# Antibody Fv variants against Streptomyces WhiB

The target is the transcriptional regulator WhiB from Streptomyces.

Target sequence: MDWRARGLCLTEDPDLFFPIGGFNSGPAAIQTDEAKAVCRHCPVTRQCLAWAVDAGPVEGIWGGTTEGERRALRRRAVRASRATESAA

Starting Fv, numbered sequentially along each chain: VH: EVQLVESGGGVVQPGGSLRLSCAASGFADNRQKRSWIRQAPGKGLEWVSGIRIRSKQIYYRDSVKGRFTISRDNSRKTLYLQMNSLRAEDTAVYYCARRQARDEGGPRLKYWGQGTTVTVSS VL: DIVMTQTPLSLPVTPGEPASISCRSNQDLLFFFFRHGLEWYLQKPGQSPRLLIYKALDRLSGVPDRFSGSGAGTDFTLRISRVEAEDVGVYYCMQRSKSPHTFGQGTKVDIK

Predicted complex (target, then binder):
């Protein structure tokens, strides 16, 4: 069965996960925290995050993360891979 | 018993302004997302604007951006829609609607008011 | 914006017969969000709209079991297994997978 069917986000208003405006603004920051709280209790958060990181730049909150956070995760993975290759 | 009551409709000329109100009662928690939906005479339903009451995150359809402003009072019981620079195409019955509180069934717009009529004519 | 297209726009029915209403989106409603943000509403003459079906398939409590929803992705159907006189009105599909939320044009169901 597709892991998507087990997402807690299915019981929420879909636009909760798509805050408008900068994540540092008051309304968007509060909405982001609400969306992340749902994801923190979600049984498939890890699968959701892995999908979103692999999919490339996508808008919205996926696996408890913003696109900015996912971009940072991708950059850390590249640096770690280069470090391992250099040591070899 | 859940009630949503719209008010503030009326007849105005093009370019005029109106302020719609939606009073909510019977809810134990009035922090849920609320929306304005309209219906032009003889036409279908059209979503206009929404607000997440707790975060105050706001959404508008493109045709009303810059002209309409959604807001709420401090008690979060009354939702407002300030409509400026009104046009003939804004003529409609305006409903407020609220999604049901969180449960296993998912998000939905279950509660609707009776509507208030806005007529924009010269 | 996601465009929702309903067919037919007018549906005359005979009481006791089945009826089906189609709703098609110009974007995959599951693909964007992994969610069924598709809902069906009925607006009876002179009344506010009321929710019948949410998540494409789920009947709201109190809605008769002659109403059923089906479909996924871009194609959705509301079926009434045996139309009754009280079912007259305009039926709308609506997507709430992406803002702005959008409705279909409506299907007027009426008795022949």
């Amino acid at each position: 069965m597709d892991w998507r069917a087990r997402g807690l986000c299915l019981t929420e208003d879909p636009d909760l996960f798509f805050p408008i405006g900068g994540f540092n603004s008051g309304p968007a920051a509060i909405q982001t925290d609400e969306a992340k709280a749902v994801c923190r209790h979600c049984p498939v958060t890890r699968q959701c995050l892995a999908w979103a990181v692999d999919a490339g730049p996508v808008e919205g909150i996926w696996g408890g993360t913003t696109e900015g956070e996912r971009r940072a995760l991708r950059r850390r993975a590249v640096r770690a891979s280069r470090a391992t290759e250099s040591a070899a | 018993e859940v009630q949503l009551v719209e008010s503030g409709g009326g007849v105005v000329q093009p370019g005029g302004s109106l302020r719609l109100s939606c009073a909510a009662s019977g809810f134990a928690d009035n922090r849920q997302k609320r929306s304005w939906i309209r219906q032009a005479p003889g036409k279908g339903l059209e979503w206009v604007s929404g607000i997440r009451i707790r975060s105050k995150q706001i959404y508008y359809r493109d045709s009303v951006k810059g002209r309409f402003t959604i807001s709420r009072d401090n008690s979060r019981k009354t939702l407002y829609l300030q409509m400026n620079s009104l046009r003939a195409e804004d003529t409609a019955v305006y409903y407020c609607a609220r999604r049901q509180a969180r449960d296993e069934g998912g998000p939905r717009l279950k509660y609707w008011g009776q509507g208030t009529t806005v007529t924009v004519s010269s | 914006d996601i465009v929702m297209t309903q067919t037919p726009l007018s549906l005359p029915v005979t009481p006791g017969e089945p009826a089906s209403i189609s709703c098609r989106s110009n974007q995959d409603l599951l693909f964007f969000f992994f969610r069924h943000g598709l809902e069906w509403y009925l607006q009876k003459p002179g009344q506010s709209p009321r929710l019948l079906i949410y998540k494409a398939l789920d009947r709201l409590s109190g809605v008769p079991d002659r109403f059923s929803g089906s479909g996924a992705g871009t194609d959705f159907t509301l079926r009434i297994s045996r139309v009754e006189a009280e079912d007259v009105g305009v039926y709308y599909c609506m997507q709430r997978s992406k803002s702005p939320h959008t409705f279909g044009q409506g299907t007027k169901v009426d008795i022949k």

All structures and binding effects here are computational predictions, not experimental measurements.

## 1. VL S97L

VL S97, in CDR-L3, only grazes target P14. The complex bearing S97L is likely tighter than the starting one, and this variant becomes the template. The leucine rests against target F18, probably supplying nonpolar surface that serine lacks. VL F31 and F32 also gain contacts, while VH K33 loses its salt bridge to target D13.

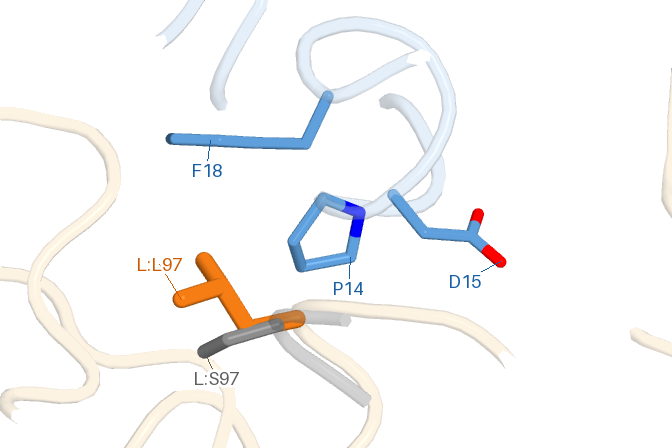
VL S97L near target P14, D15 and F18, with the old binder laid onto the new pose (old side chain gray, new orange, target blue). In every panel, a dashed line is a polar contact in that particular model; the text counts only contacts that most of the models share.

## 2. VL R96A

VL R96 forms a salt bridge with target D13, lies against P14 and shares a backbone hydrogen bond with D15. Given R96A, the model expects improved binding, so the swap is kept. Alanine only brushes those residues, but VL F31 now reaches target C9 and F17. Removing the bulky arginine may let CDR-L1 settle closer, outweighing the lost salt bridge.

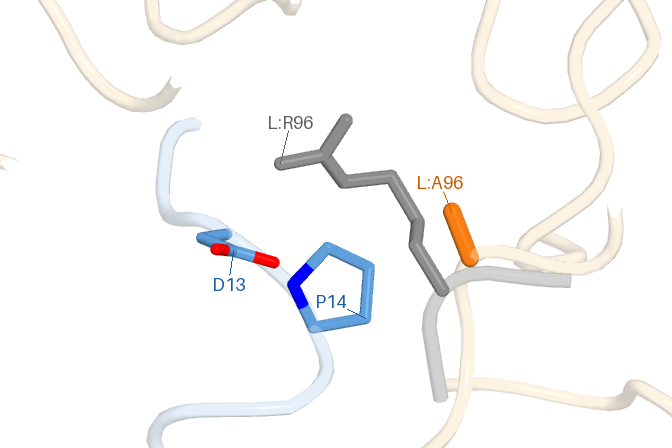
VL R96A beside target D13 and P14.

## 3. VH A28E/VL F32H

VH A28 has no lasting contact, while VL F32, in CDR-L1, lies against target R4, C9, L10 and W62. With both swaps, the complex is predicted to form about as readily, and the template stays. VH E28 also makes no lasting contact. The histidine keeps C9 and W62, adds F17 and hydrogen-bonds to the I61 backbone, perhaps offsetting the loss of R4 and L10.

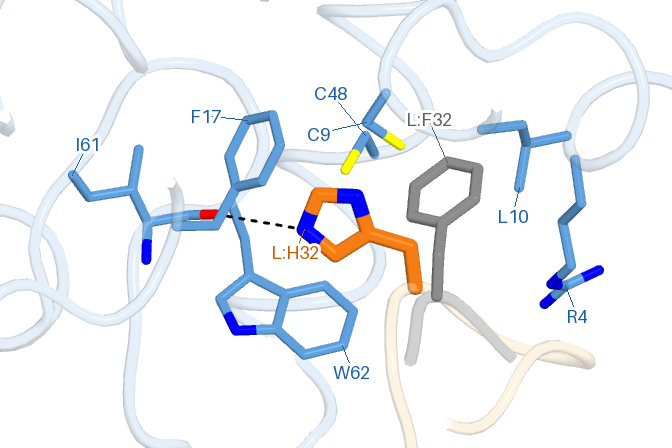
VL F32H among target R4, C9, L10, F17, I61 and W62.

## 4. VH R99T/VL F32H/VL R35Q

VH R99 pairs with target D13, VL F32 sits in the patch around W62, and VL R35 touches L10. The variant's modelled grip is no tighter or looser, so nothing is kept. Threonine gives up the salt bridge, histidine retains C9 and W62, and glutamine hydrogen-bonds to the L10 backbone. Either the salt bridge is dispensable or the other swaps compensate.

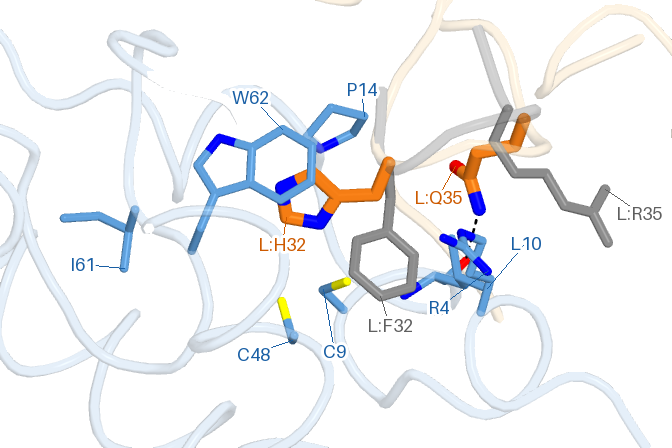
VL F32H/R35Q near target R4, C9, L10 and W62.

## 5. VH Y59P/VH R99T/VL F34G

VH Y59 contacts target I20 and hydrogen-bonds to Q31, VH R99 pairs with D13, and VL F34 meets R4 and A5. The predicted outcome is a large loss of binding, and the template stays. No reliable pose emerges. Since R99T was tolerated in variant 4, suspicion falls on removing the aromatic rings, although neither removal is isolated.

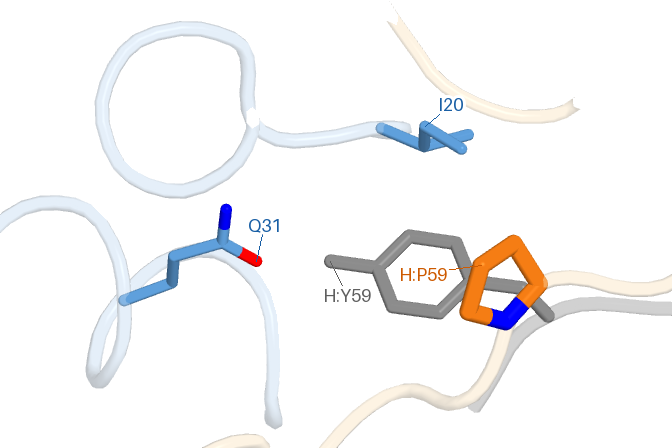
VH Y59P near target I20 and Q31.

## 6. VH R52N/VL F31I

VH R52 forms salt bridges with target D13 and D15 and touches L16 and Q31. VL F31 covers target C9, P14, F17 and F18. Predicted affinity is far lower, and both swaps are dropped. The model cannot place this binder with confidence. Asparagine lacks the charge and reach to pair with the aspartates, a plausible cause, but the isoleucine may contribute.

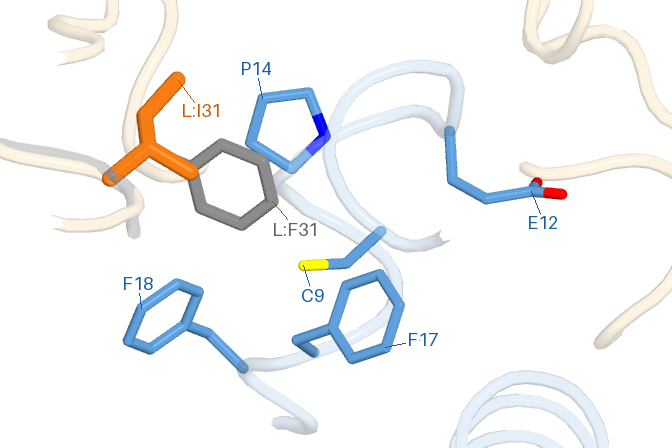
VL F31I near target C9, P14, F17 and F18.

## 7. VL F32H

Here the only swap is at VL F32, which touches target R4, C9, L10 and W62. The complex is likely no different in strength, so the template stands. Histidine again meets C9, F17, W62 and the I61 backbone. This position apparently accepts a smaller, more polar ring without benefiting.

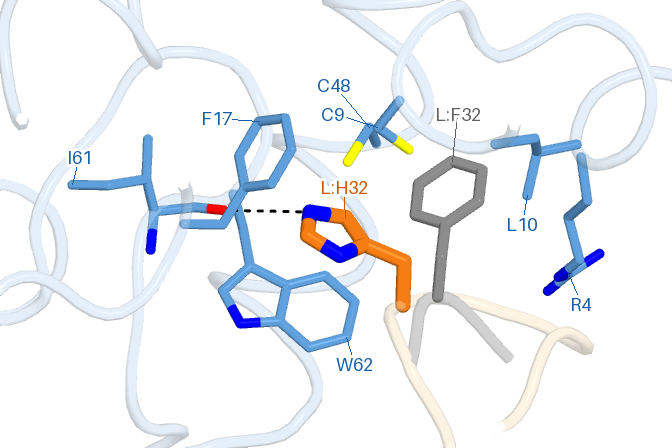
VL F32H among target C9, F17, I61 and W62.

## 8. VL K55Y

VL K55, in CDR-L2, hydrogen-bonds to the backbone of target L10. Given K55Y, the model expects essentially unaltered binding, and lysine stays. Tyrosine keeps that bond and leans on L10 and P14. The contacts do not explain why this added surface brings no gain.

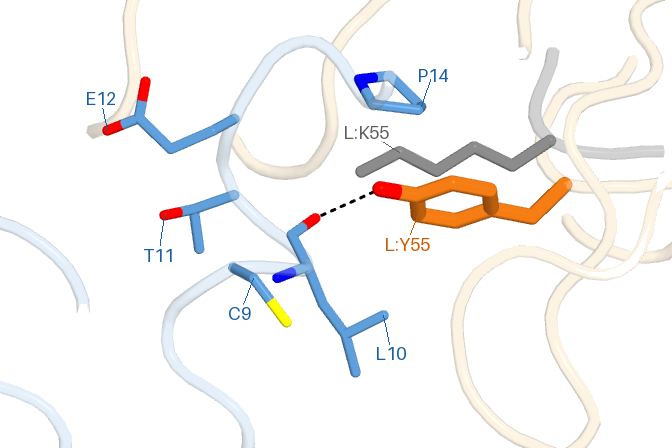
VL K55Y beside target L10 and P14.

## 9. VL F31Y/L97I/S99D

VL F31 covers target C9, P14, F17 and F18, VL L97 touches F18, and VL S99 hydrogen-bonds to D15. With these swaps, the complex is predicted to form less readily, and the template stays. Isoleucine keeps F18, while tyrosine trades C9 and F17 for L10. The new aspartate sits close to target D15, and VH R52 loses its salt bridge to D13. Repulsion between like charges is a likely contributor.

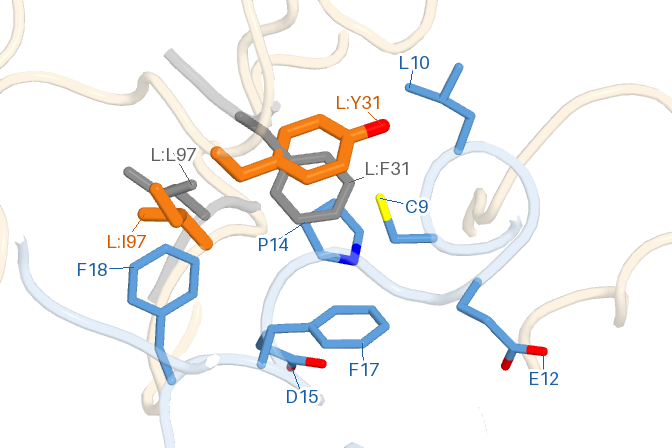
VL F31Y/L97I near target L10, P14, D15 and F18.

## 10. VH S55I/VL F32L

VH S55 lies against target I30 and Q31, and VL F32 against R4, C9, L10 and W62. The variant's modelled grip is looser, so neither swap is kept. Isoleucine retains the serine's partners, leucine loses only R4, and VH R108 gains contacts with target T11 and E12. These changes offer no clear explanation for the decline.

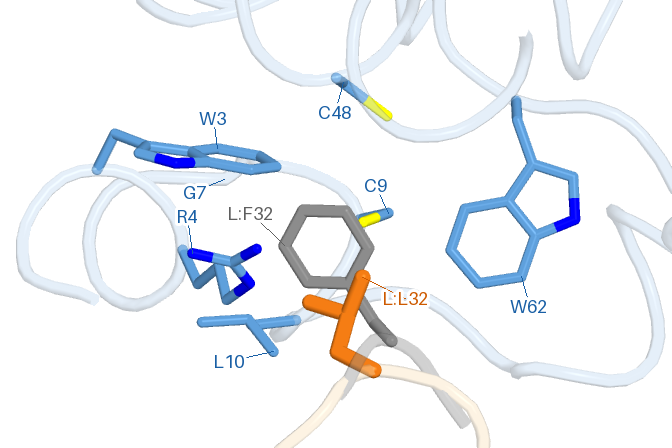
VL F32L near target R4, C9, L10 and W62.

## 11. VL F31L/F32V/F33D

These adjacent phenylalanines span the target's hydrophobic face: VL F31 at C9, P14, F17 and F18, VL F32 at R4, C9, L10 and W62, and VL F33 at W3, R4, W51 and W62. The predicted outcome is a gain in binding, making this the template.

The loop's contacts are redistributed. VL L31 keeps P14, VL V32 meets C9, F17, F18 and W62, and VL D33 lies against L10. VL F34 takes over W3 and W51. Smaller side chains may relieve crowding and let a single ring occupy the tryptophan patch, though no individual swap can be credited.

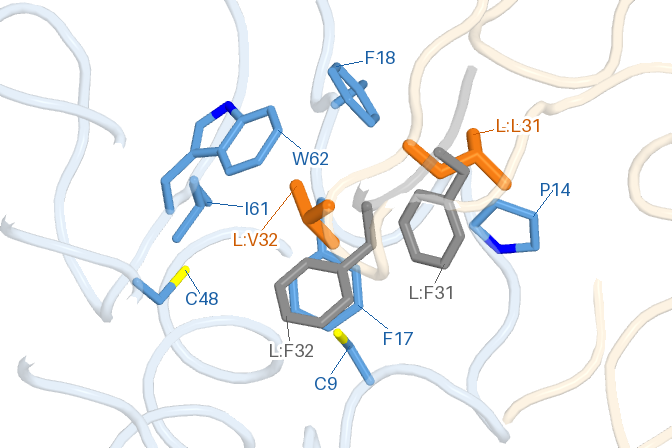
VL F31L/F32V near target C9, P14, F17, F18 and W62.

## 12. VL D33F

VL D33 touches target L10, and this swap restores the original phenylalanine. Predicted affinity is far lower, so aspartate stays. No dependable pose is found. Phenylalanine was tolerated with its original neighbors, so the problem seems to be context: it may now compete with VL F34 for the tryptophans.

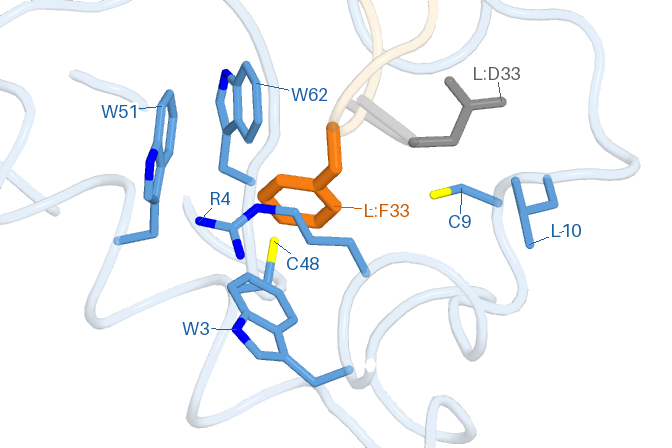
VL D33F, laid onto the earlier design's pose, near target W3, L10, W51 and W62.

## 13. VL F34D

VL F34 nestles among target W3, R4, W51 and W62. The complex bearing F34D is likely far looser, and the template is unchanged. The model finds no convincing placement. A small, charged side chain probably cannot replace a ring among tryptophans, even with target R4 nearby.

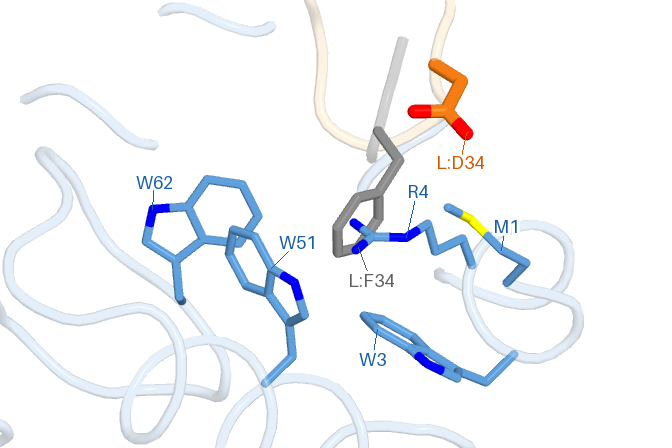
VL F34D near target W3, R4, W51 and W62.

## 14. VL R35Q/L97K

VL R35 now has no lasting contact, and VL L97 rests on target F18. Given these swaps, the model expects improved binding, and both enter the template. Glutamine only skims L10, while lysine keeps F18 and adds a salt bridge to E59. VH K33 and S55 also gain hydrogen bonds to target D13 and E34, respectively. Lysine's hydrocarbon stem and charged tip make it the likelier contributor, although it is not tested alone.

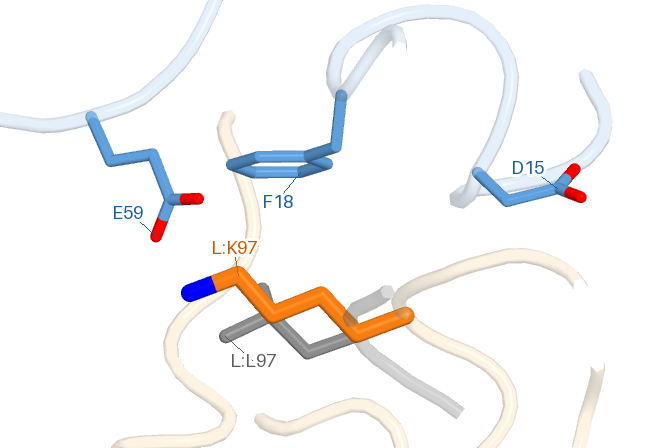
VL L97K near target D15, F18 and E59.

## 15. VL F34L

VL F34 still contacts target W3, R4, W51 and W62. Upon F34L, the complex is predicted to form less readily, so phenylalanine stays. Leucine keeps R4, W51 and W62 but trades W3 for M1. The loss is milder than with aspartate, suggesting that hydrophobicity helps and a broad aromatic ring fits best.

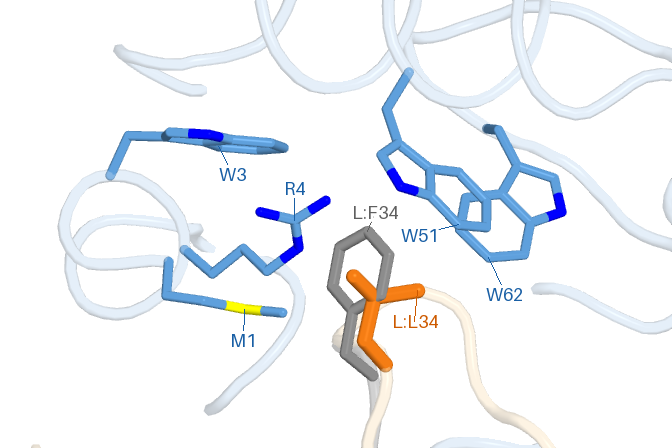
VL F34L among target M1, W3, R4, W51 and W62.

## 16. VH R54F/VL V32Q/VL D33L

VH R54 pairs with target E34, VL V32 touches C9, F17, F18 and W62, and VL D33 meets L10. The variant's modelled grip is far looser, and the template stays. Phenylalanine exchanges the salt bridge for contact with I30, and glutamine loses C9 but bonds to the I61 backbone. Leucine spreads across W3, R4, G7, C9 and L10, while VH K33 and S55 lose their hydrogen bonds to D13 and E34. The added nonpolar contact apparently cannot make up for these losses.

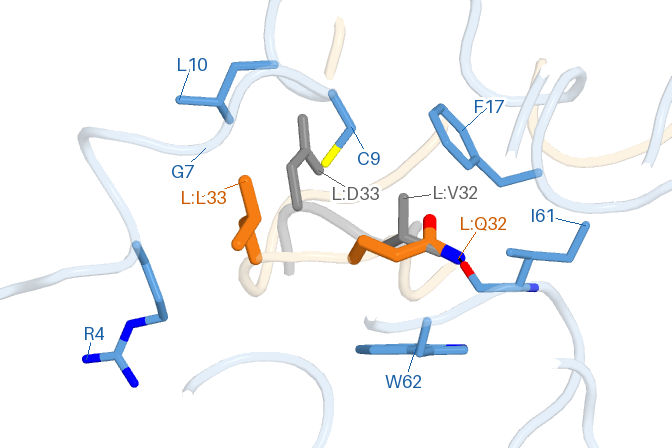
VL V32Q/D33L near target R4, G7, C9, L10, F17, I61 and W62.

## 17. VL L30E/L31A/D33T

VL L30 grazes target F18 and W62, VL L31 rests on P14, and VL D33 meets L10. The predicted outcome is a large loss of binding, so nothing is kept. Glutamate makes no lasting contact, alanine only brushes the target, and threonine touches C9 and L10. VL V32 loses C9, and VH K33 and S55 again lose their hydrogen bonds. Removing the leucines may undermine the loop's fit, but the threonine could also be responsible.

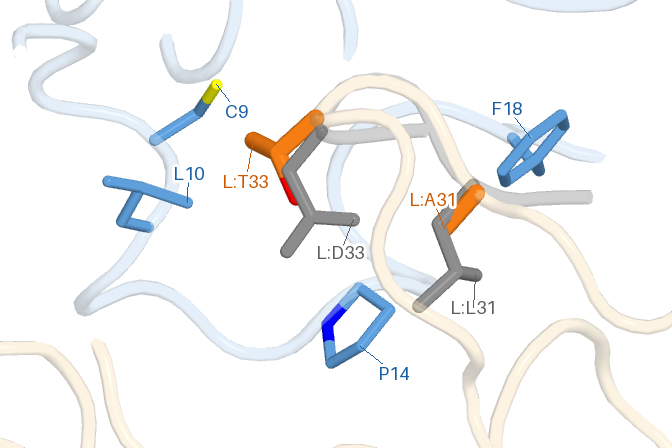
VL L31A/D33T near target C9, L10, P14 and F18.

## What the target favors

Variant 14 is the best design, with much stronger predicted binding than the start and a confidently modelled interface. It carries VL F31L/F32V/F33D/R35Q/R96A/S97K and an unchanged VH.

Final sequence: VH: EVQLVESGGGVVQPGGSLRLSCAASGFADNRQKRSWIRQAPGKGLEWVSGIRIRSKQIYYRDSVKGRFTISRDNSRKTLYLQMNSLRAEDTAVYYCARRQARDEGGPRLKYWGQGTTVTVSS VL: DIVMTQTPLSLPVTPGEPASISCRSNQDLLLVDFQHGLEWYLQKPGQSPRLLIYKALDRLSGVPDRFSGSGAGTDFTLRISRVEAEDVGVYYCMQAKKSPHTFGQGTKVDIK

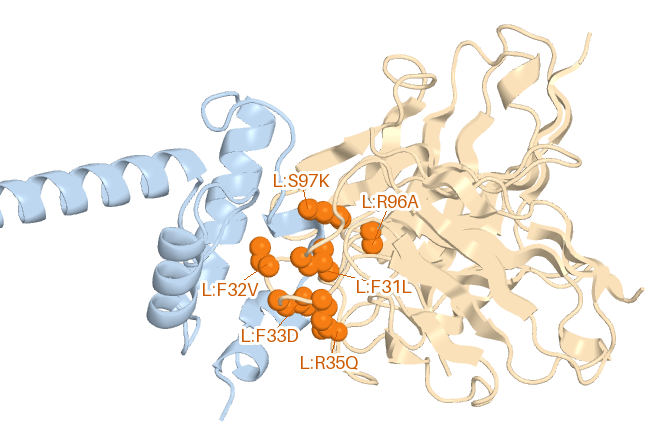
The final complex, with the target pale blue, the binder pale orange and side chains that differ from the start as orange spheres.

On the target's hydrophobic face, the predictions favor an aromatic ring at VL 34 among W3, W51 and W62. Smaller nonpolar residues at VL 31 and 32 cover P14, C9, F17 and F18, in combination with aspartate at VL 33. Alanine is preferred to arginine at VL 96, and VL 97 suits a long side chain that lies on F18, ideally with a positive tip for E59.

The target's acidic residues are met by positive charges and hydrogen bonds: VH K33 and R52 and VL S99 and H101 at D15, VH R31 at E12, VH R99 at D13, and VH R54 and S55 at E34. VH Y59 holds target Q31. Support for these positions comes from modelled contacts and combined swaps, and VH R99 appears replaceable.

The predictions argue against losing the ring at VL 34 or putting a bulky hydrophobic residue at VL 33 in the remodelled loop. Less certainly, they disfavor a negative charge beside target D15, replacing VH R52, R54 or Y59, and removing the leucines at VL 30 and 31.